Side-chain changes in a minibinder against an ArsR-type protein

The target is an HTH arsR-type domain-containing protein, or possibly one domain of it. The site is mostly helical, a spread of hydrophobic side chains with polar and charged ones alongside.

Target sequence: MDKECQKRIAHITSGFHTCKTAFTAIGDETRQVILLILIQSERSGIRVNEIAERAHLTRPSVSHHLQILKVAGIVDMRKEGTKNYYYISADNTQWKQVKQLIDLIYDSVIHLQKEEEERHL

The binder has 75 residues and faces the site with its first, third and fourth helices.

Starting binder sequence: DEEREGERELRRERRKYLKAILEDYFPPLLKYLDDDSDASLLRGLKRLKMVIDAFADGPDAAPENVQFFADYVAQ

Predicted structure:
């Protein structure tokens, strides 16, 4: 195995370890429901009470899950008086790393598959 | 043959880590890793990519990724 292949393997290993916190945060069924609601809402944010109603969850449960997502850097919050509005904040470094890792692996496999098809032609 | 062995090892490592992520965090996507072929690896990667892109693009996410994620959540 050459050094370039070893380097590629090390990148994959390191990338998955680096992204594990993000995967842990989004790998929960309840948090996935909440994330879907956020994806489908206005960019400016949505209140905890509306999330709770749409997800069929209590306000404390929604607040708990939103805090987990916020700590993981996936959502952010802004206040207007006593009201908290949550929104997707996926343009940070952590999310870019997750997206880049998945794109890198996907493109690598696509490239190899095309080379094999060309050999058969 | 050293190049072919390196390619086989790279395939094994990619599949190993994808499978671990799906088992731990996205179990419904495991059905796309139904054999050892590169085609099944691409199916699993494509579905994970659709989920990630639905989050990463937020309200601007591509409609097909949002729809896939919505179907995923509903199952």
């Amino acid at each position: 195995m050459d050094k370039e292949c070893q380097k590629r393997i090390a990148h994959i290993t390191s990338g998955f370890h680096t992204c594990k916190t993000a995967f842990t945060a989004i790998g929960d069924e309840t948090r996935q429901v909440i994330l879907l609601i956020l994806i489908q809402s206005e960019r400016s944010g949505i209140r905890v009470n509306e999330i709770a109603e749409r997800a069929h969850l209590t306000r404390p449960s929604v607040s708990h899950h939103l805090q987990i997502l916020k700590v993981a850097g996936i959502v952010d919050m802004r206040k207007e008086g006593t009201k908290n509005y949550y929104y997707i904040s996926a343009d940070n470094t952590q999310w870019k790393q997750v997206k880049q890792l998945i794109d890198l692996i996907y493109d690598s496999v696509i490239h190899l598959q095309k080379e094999e098809e060309e050999r058969h032609l | 043959d050293e190049e072919r062995e390196g390619e086989r090892e790279l395939r094994r490592e990619r599949r190993k880590y994808l499978k671990a992520i799906l088992e731990d965090y996205f179990p419904p996507l495991l059905k796309y890793l139904d054999d050892d072929s590169d085609a099944s690896l691409l199916r699993g990667l494509k579905r994970l990519k659709m989920v990630i892109d639905a989050f990463a693009d937020g309200p601007d996410a591509a409609p097909e990724n949002v729809q896939f994620f919505a179907d995923y959540v509903a199952q």

Nothing here is measured in a lab: the structures are computed, and so is every outcome. Each design is made from the best design so far and compared with it, and its changes carry forward only if it ranks higher. Changed positions always belong to the binder.

1. With L to K at position 45 and D to L at position 60, is the binder predicted to bind more tightly than the start? No, predicted binding is far weaker. L45, in the third helix, lies against target I105 and Y106, while D60, in a loop, forms a salt bridge with target R43. The new design cannot be placed reliably, so its contacts are unknown. Putting a charge into a hydrophobic patch is a likely cost, though the two changes are not separated here.

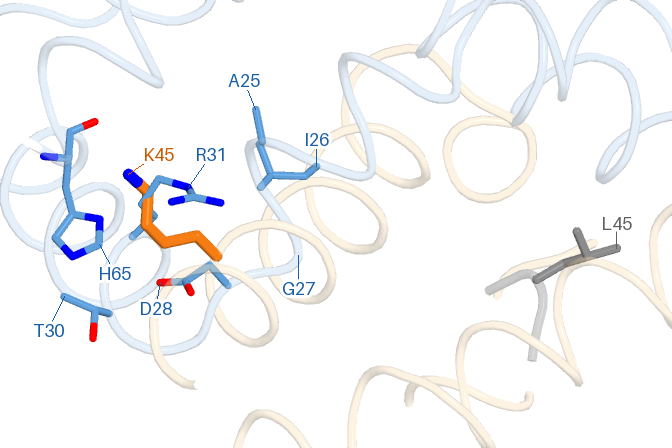
L to K at position 45, laid onto the earlier design's pose near target I26, G27 and D28, with the old side chain gray, the new one orange and target residues blue. Each close-up shows one of several predicted models, with close polar atoms joined by dashes; the description keeps to bonds found in a majority of the models.

2. Is Y to R at position 72 a predicted upgrade or downgrade? A downgrade. The tyrosine, in the fourth helix, only grazes target Q32, and the arginine finds no lasting partner. Next door, binder V73 loses its contact with target L36, so the ring may help position this end of the helix.

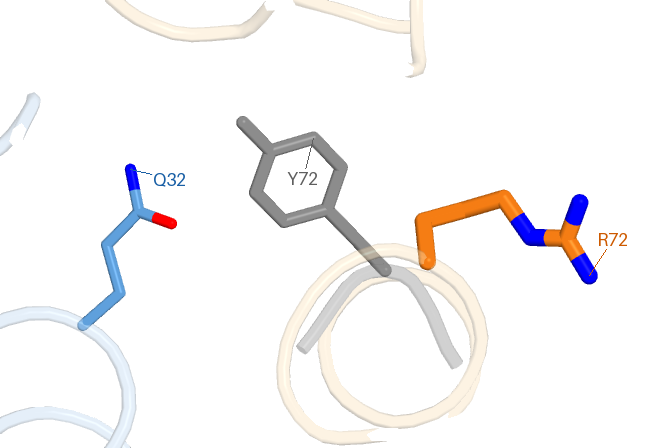
Y to R at position 72, beside target Q32.

3. Do L to F at position 10 and F to V at position 26 leave predicted binding better or worse? Far worse. In the first helix, L10 rests on target R8 and I9, whereas phenylalanine meets target M1. In the loop, F26 covers target F23 and I26, whereas valine holds neither. The binder shifts, and its first helix loses further contacts with target I9, I12 and E116. Added bulk at one position, lost reach at the other, or both could be responsible.

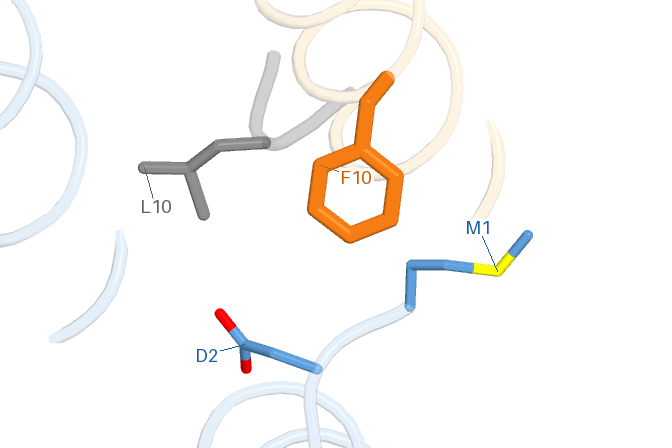
L to F at position 10, with the old binder laid onto the new pose, near target M1 and D2.

4. What does E to R at position 2 do to predicted affinity? Nothing discernible. The glutamate at the tip of the first helix touches target M1, and the arginine just brushes target M1 and D2. Chain ends are often mobile and exposed to water, which may be why reversing the charge matters so little.

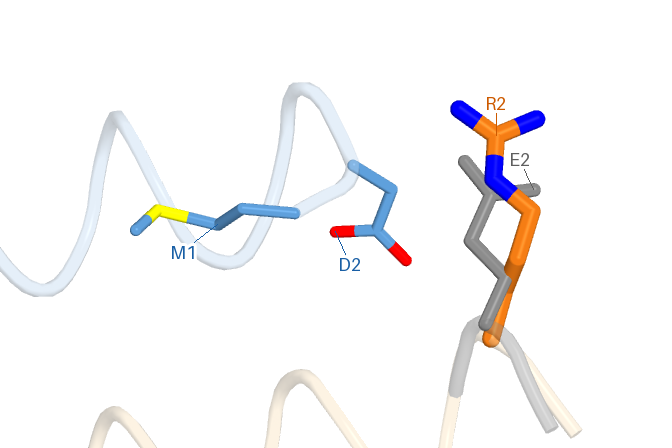
E to R at position 2, beside target M1 and D2.

5. Is G to A at position 6 expected to tighten binding? No, predicted binding is essentially unchanged. The added methyl group turns a glancing contact between the first helix and target C5 into a closer one. Alanine also generally suits a helix better than glycine, but neither feature yields a visible benefit.

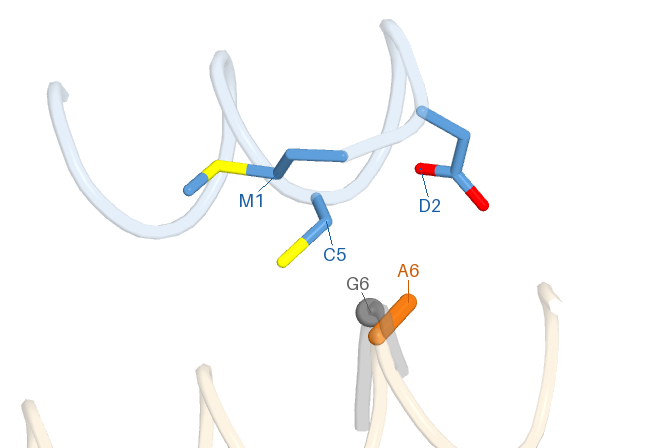
G to A at position 6, with target M1, D2 and C5.

6. For modelled binding, is Y to F at position 17 an upgrade or a downgrade? Neither; it is a sideways move. This first-helix tyrosine meets target T13 and F16. Without its hydroxyl, the ring keeps target F16 and settles among target I12, L101 and I105. Those hydrophobic neighbours suit phenylalanine, yet the two arrangements seem to be worth about the same.

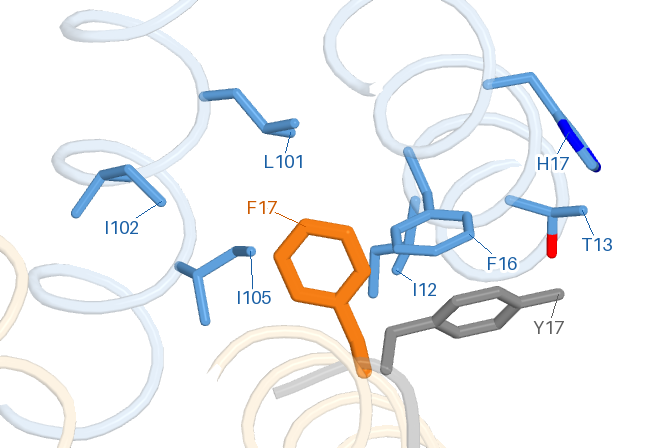
Y to F at position 17, among target I12, T13, F16, L101 and I105.

7. Is predicted binding better or worse with R to Y at position 11 and I to M at position 21? Worse. Both sit in the first helix. Position 11 trades a salt bridge to target E116 for contact with target V109 and L112, while methionine meets the same target rings as isoleucine, F16 and F23. The lost charge pair or methionine's greater flexibility might be the cost, and this design cannot tell us which.

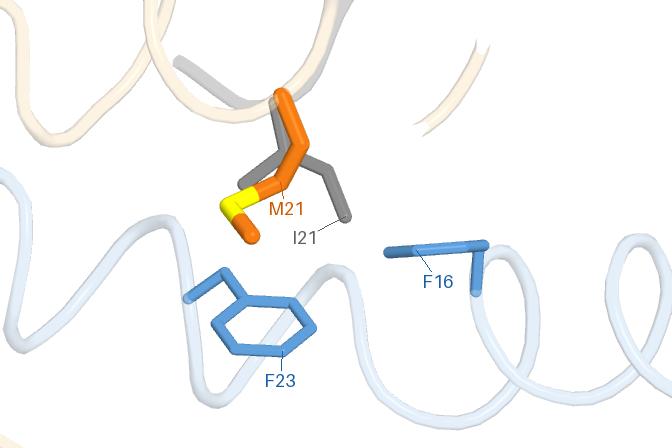
I to M at position 21, with target F16 and F23.

8. How does E to V at position 13 affect predicted affinity? It increases. Both side chains reach from the first helix to target I9, but valine offers that isoleucine a nonpolar partner in place of a charged one, which plausibly explains the gain. Elsewhere, binder E2 picks up target D2, and binder R11 loses its salt bridge to target E116, suggesting that this bridge is dispensable. V13 carries forward into the best design so far.

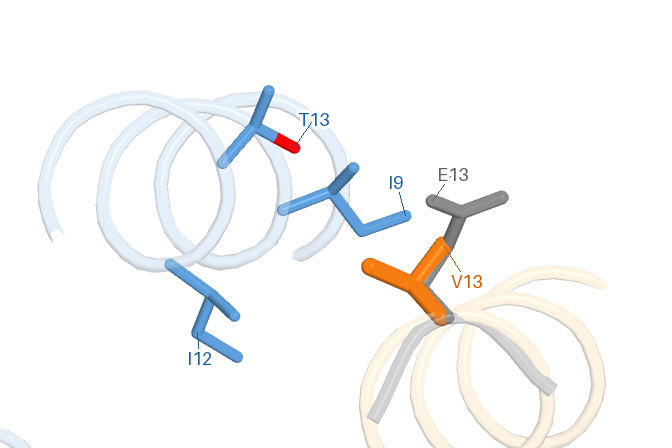
E to V at position 13, with target I9, I12 and T13.

9. Do I to F at position 52 and F to S at position 55 give tighter modelled binding? No, it stays much the same. In the third helix, F55 spans target I26, L35, I39 and W95, of which serine keeps only W95. Meanwhile the new ring at 52 retains target W95 and V98 and adds F23 and I26. One ring may be compensating for the removal of another a helical turn away.

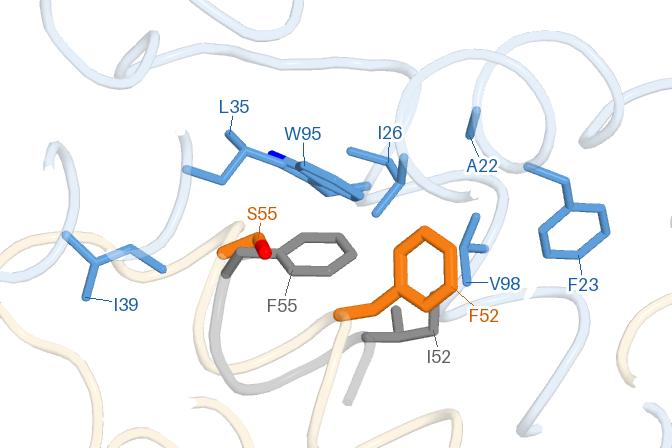
I to F at position 52 and F to S at position 55, among target F23, I26, L35, I39, W95 and V98.

10. Does D to I at position 60 count as an upgrade or a downgrade? Neither, by the prediction. Although this loop aspartate pairs with target R43 in the starting design, it has no stable partner in the best design so far, and isoleucine finds none either. An intermittent salt bridge probably contributes little, which points to L45 as the important loss in design 1.

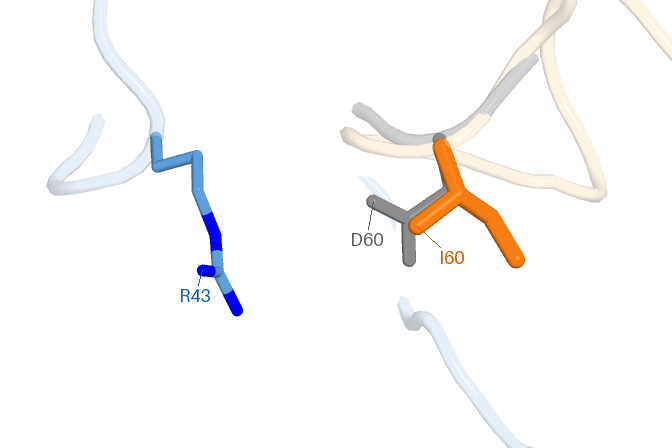
D to I at position 60, near target R43.

11. Does R to L at position 14 make computed binding better or worse? Better. The first-helix arginine lies on target I105 and V109 and hydrogen-bonds to target S108, but it also sits near the positive charge of target R8. Leucine nestles against target I12, I105 and S108. Removing the repulsion and matching the largely hydrophobic surroundings appear to outweigh the lost hydrogen bond. L14 carries forward alongside V13.

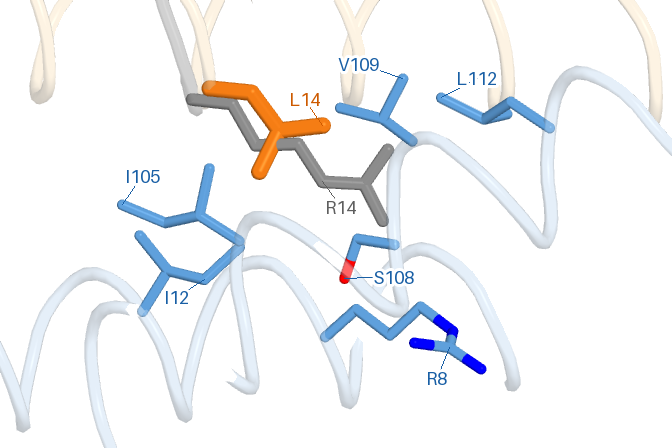
R to L at position 14, among target R8, I12, I105, S108 and V109.

12. What is the effect of E to N at position 3 on expected affinity? There is no discernible effect. Either side chain, near the start of the first helix, only skims target D2. Hydrogen bonds to target Q32 appear at binder Y25 and Y72, far from the change, without lifting the ranking.

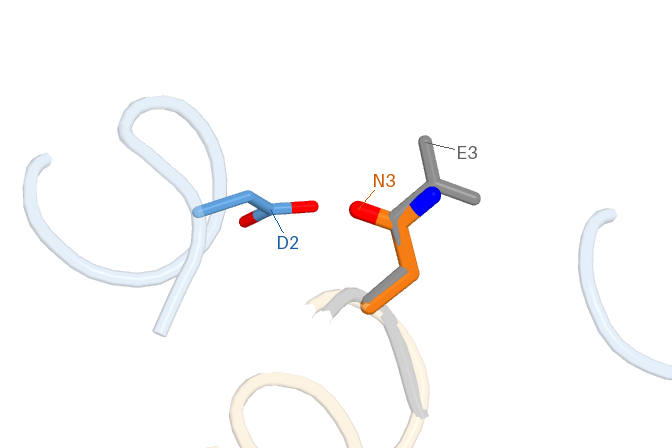
E to N at position 3, beside target D2.

13. With F to W at position 26 and A to Y at position 56, should we expect tighter binding? No, predicted binding is weaker. The loop tryptophan keeps target I26 but exchanges target F23 for Q32. In the third helix, tyrosine extends alanine's contact with target W95 to target A90 and K99. Elsewhere, binder L45 loses target I102 and binder Y17 loses its hydrogen bond to target T13, so the larger rings may disturb the wider fit.

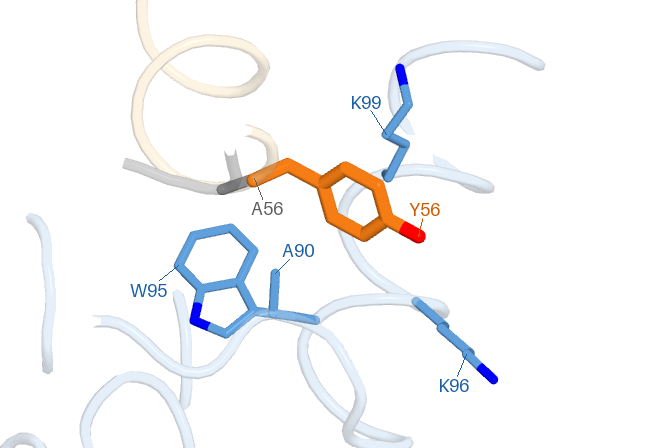
A to Y at position 56, with target A90, W95, K96 and K99.

14. Are R to D at position 4 and F to R at position 55 together an upgrade or a downgrade? A predicted downgrade. Aspartate in the first helix removes a like-charge encounter with target R119, though it scarcely reaches that residue. Arginine at 55 swaps target I26 for Q32 and remains among target L35, I39 and W95. A charge in that hydrophobic pocket seems the likelier cause.

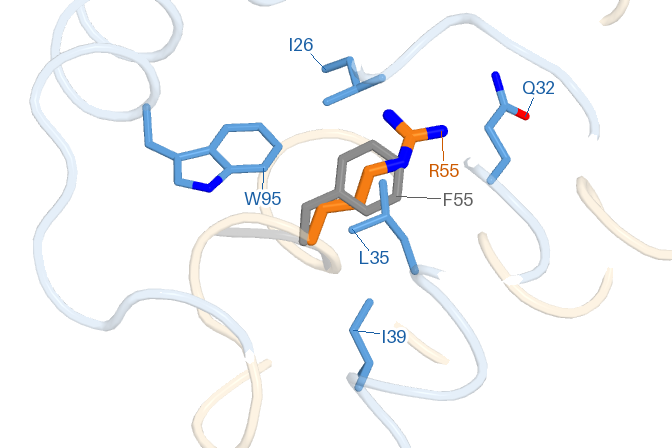
F to R at position 55, among target I26, Q32, L35, I39 and W95.

15. Does R to K at position 4 leave modelled binding better or worse? Neither; it looks about equal. Lysine still leans on target R119, and although it is also positive, the two charges no longer sit so close. That repulsion is probably a minor matter.

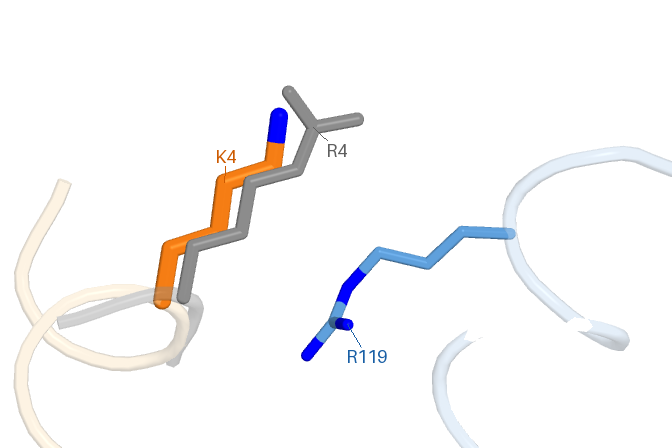
R to K at position 4, beside target R119.

16. What happens to predicted affinity with Y to V at position 17 and F to M at position 55? It increases. Valine keeps target I12 and F16 while giving up tyrosine's contact and hydrogen bond with target T13. Methionine meets target I26, L35, I39 and W95 just as phenylalanine does, perhaps adapting more easily to their shape. Binder Y72 also gains a hydrogen bond to target Q32, and binder Y25 gains a backbone one. Neither change can take the credit alone, and both carry forward.

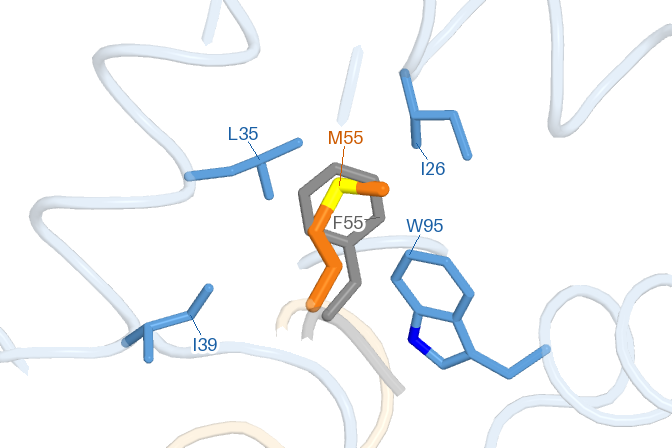
F to M at position 55, among target I26, L35, I39 and W95.

17. Is the binder predicted to hold more tightly with A to V at position 20 and A to Y at position 70? No, the prediction is essentially unchanged. Valine in the first helix firms up a faint contact with target F16, and tyrosine in the fourth lies on target L36, as alanine already does. The extra bulk recruits no new partner, which may be why it adds so little.

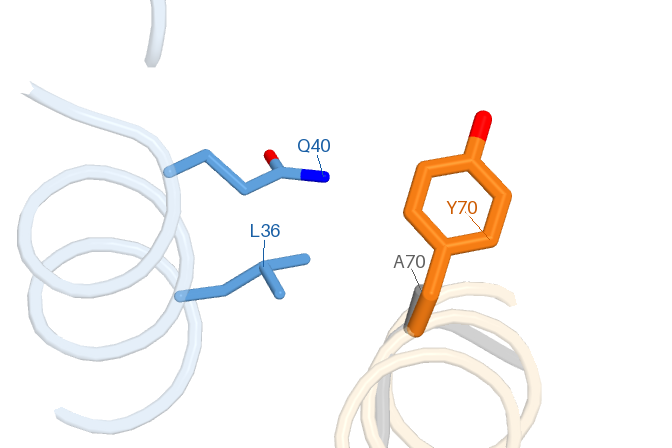
A to Y at position 70, with target L36 and Q40.

18. For predicted binding, do E to N at position 3 and V to E at position 73 make an upgrade or a downgrade? Neither; the design holds level. Position 3 stays at the fringe, grazing target D2 instead of R119. Glutamate at 73 keeps valine's contacts with target Q32, V33 and L36. Near the end of the fourth helix, it can presumably rest its carbon chain on the target and leave its charge in water.

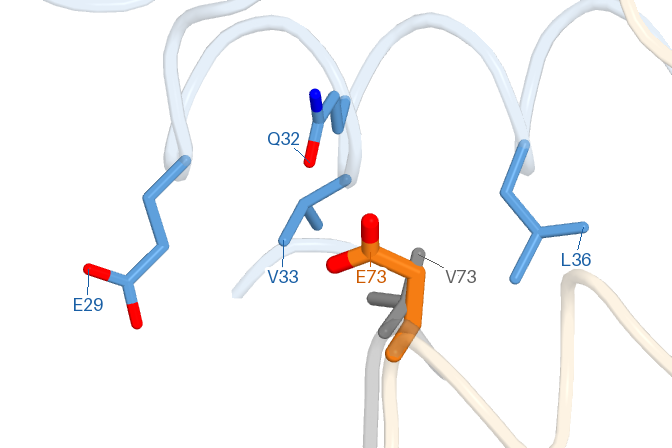
V to E at position 73, with target E29, Q32, V33 and L36.

The best design overall is design 16, which combines E to V at position 13, R to L at position 14, Y to V at position 17 and F to M at position 55. It ranks far above the start, and its interface is predicted with confidence.

Final binder sequence: DEEREGERELRRVLRKVLKAILEDYFPPLLKYLDDDSDASLLRGLKRLKMVIDAMADGPDAAPENVQFFADYVAQ

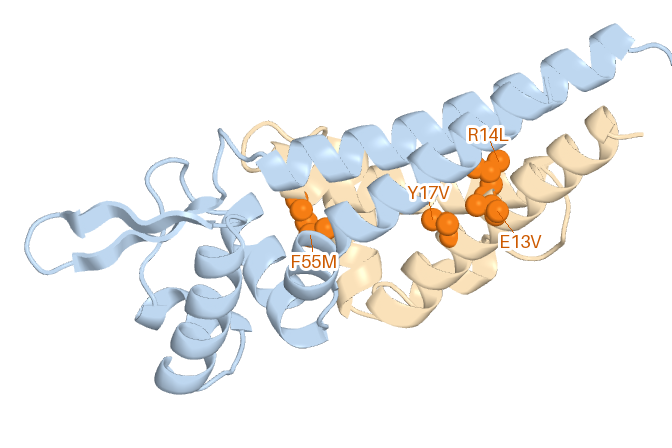
The whole final complex, with the target pale blue, the binder pale orange and the side chains that differ from the start as orange spheres.

So what does this target want from a binder? Along the first helix, the predictions favor modest hydrophobic side chains: valine at 13 against target I9, and leucine at 14 against target I12 and I105. Position 17 accepts a ring or, at least alongside M55, a valine. Binder L10, I21, Y25 and F26 extend this surface from target I9 to target F23 and I26, though none is tested alone.

In the third helix, the predictions favor leucine at 45 against target I102, I105 and Y106, and hydrophobic residues at 52 and 55 that between them cover target I26, W95 and V98. In the fourth, binder V66 and F69 meet target I39, and tyrosine is preferred to arginine at 72, beside target Q32. Positions 2, 3, 4, 6, 20, 60, 70 and 73 each tolerate a change with no clear gain.

The predictions lean against positive charges at 45 and 55, a ring at 10 paired with a small residue at 26, larger rings at 26 and 56 together, and tyrosine at 11 with methionine at 21. Each of these warnings rests on paired changes. Overall, they favor nonpolar side chains sized to the target's hydrophobic patches over added bulk or adjusted charges at the rim.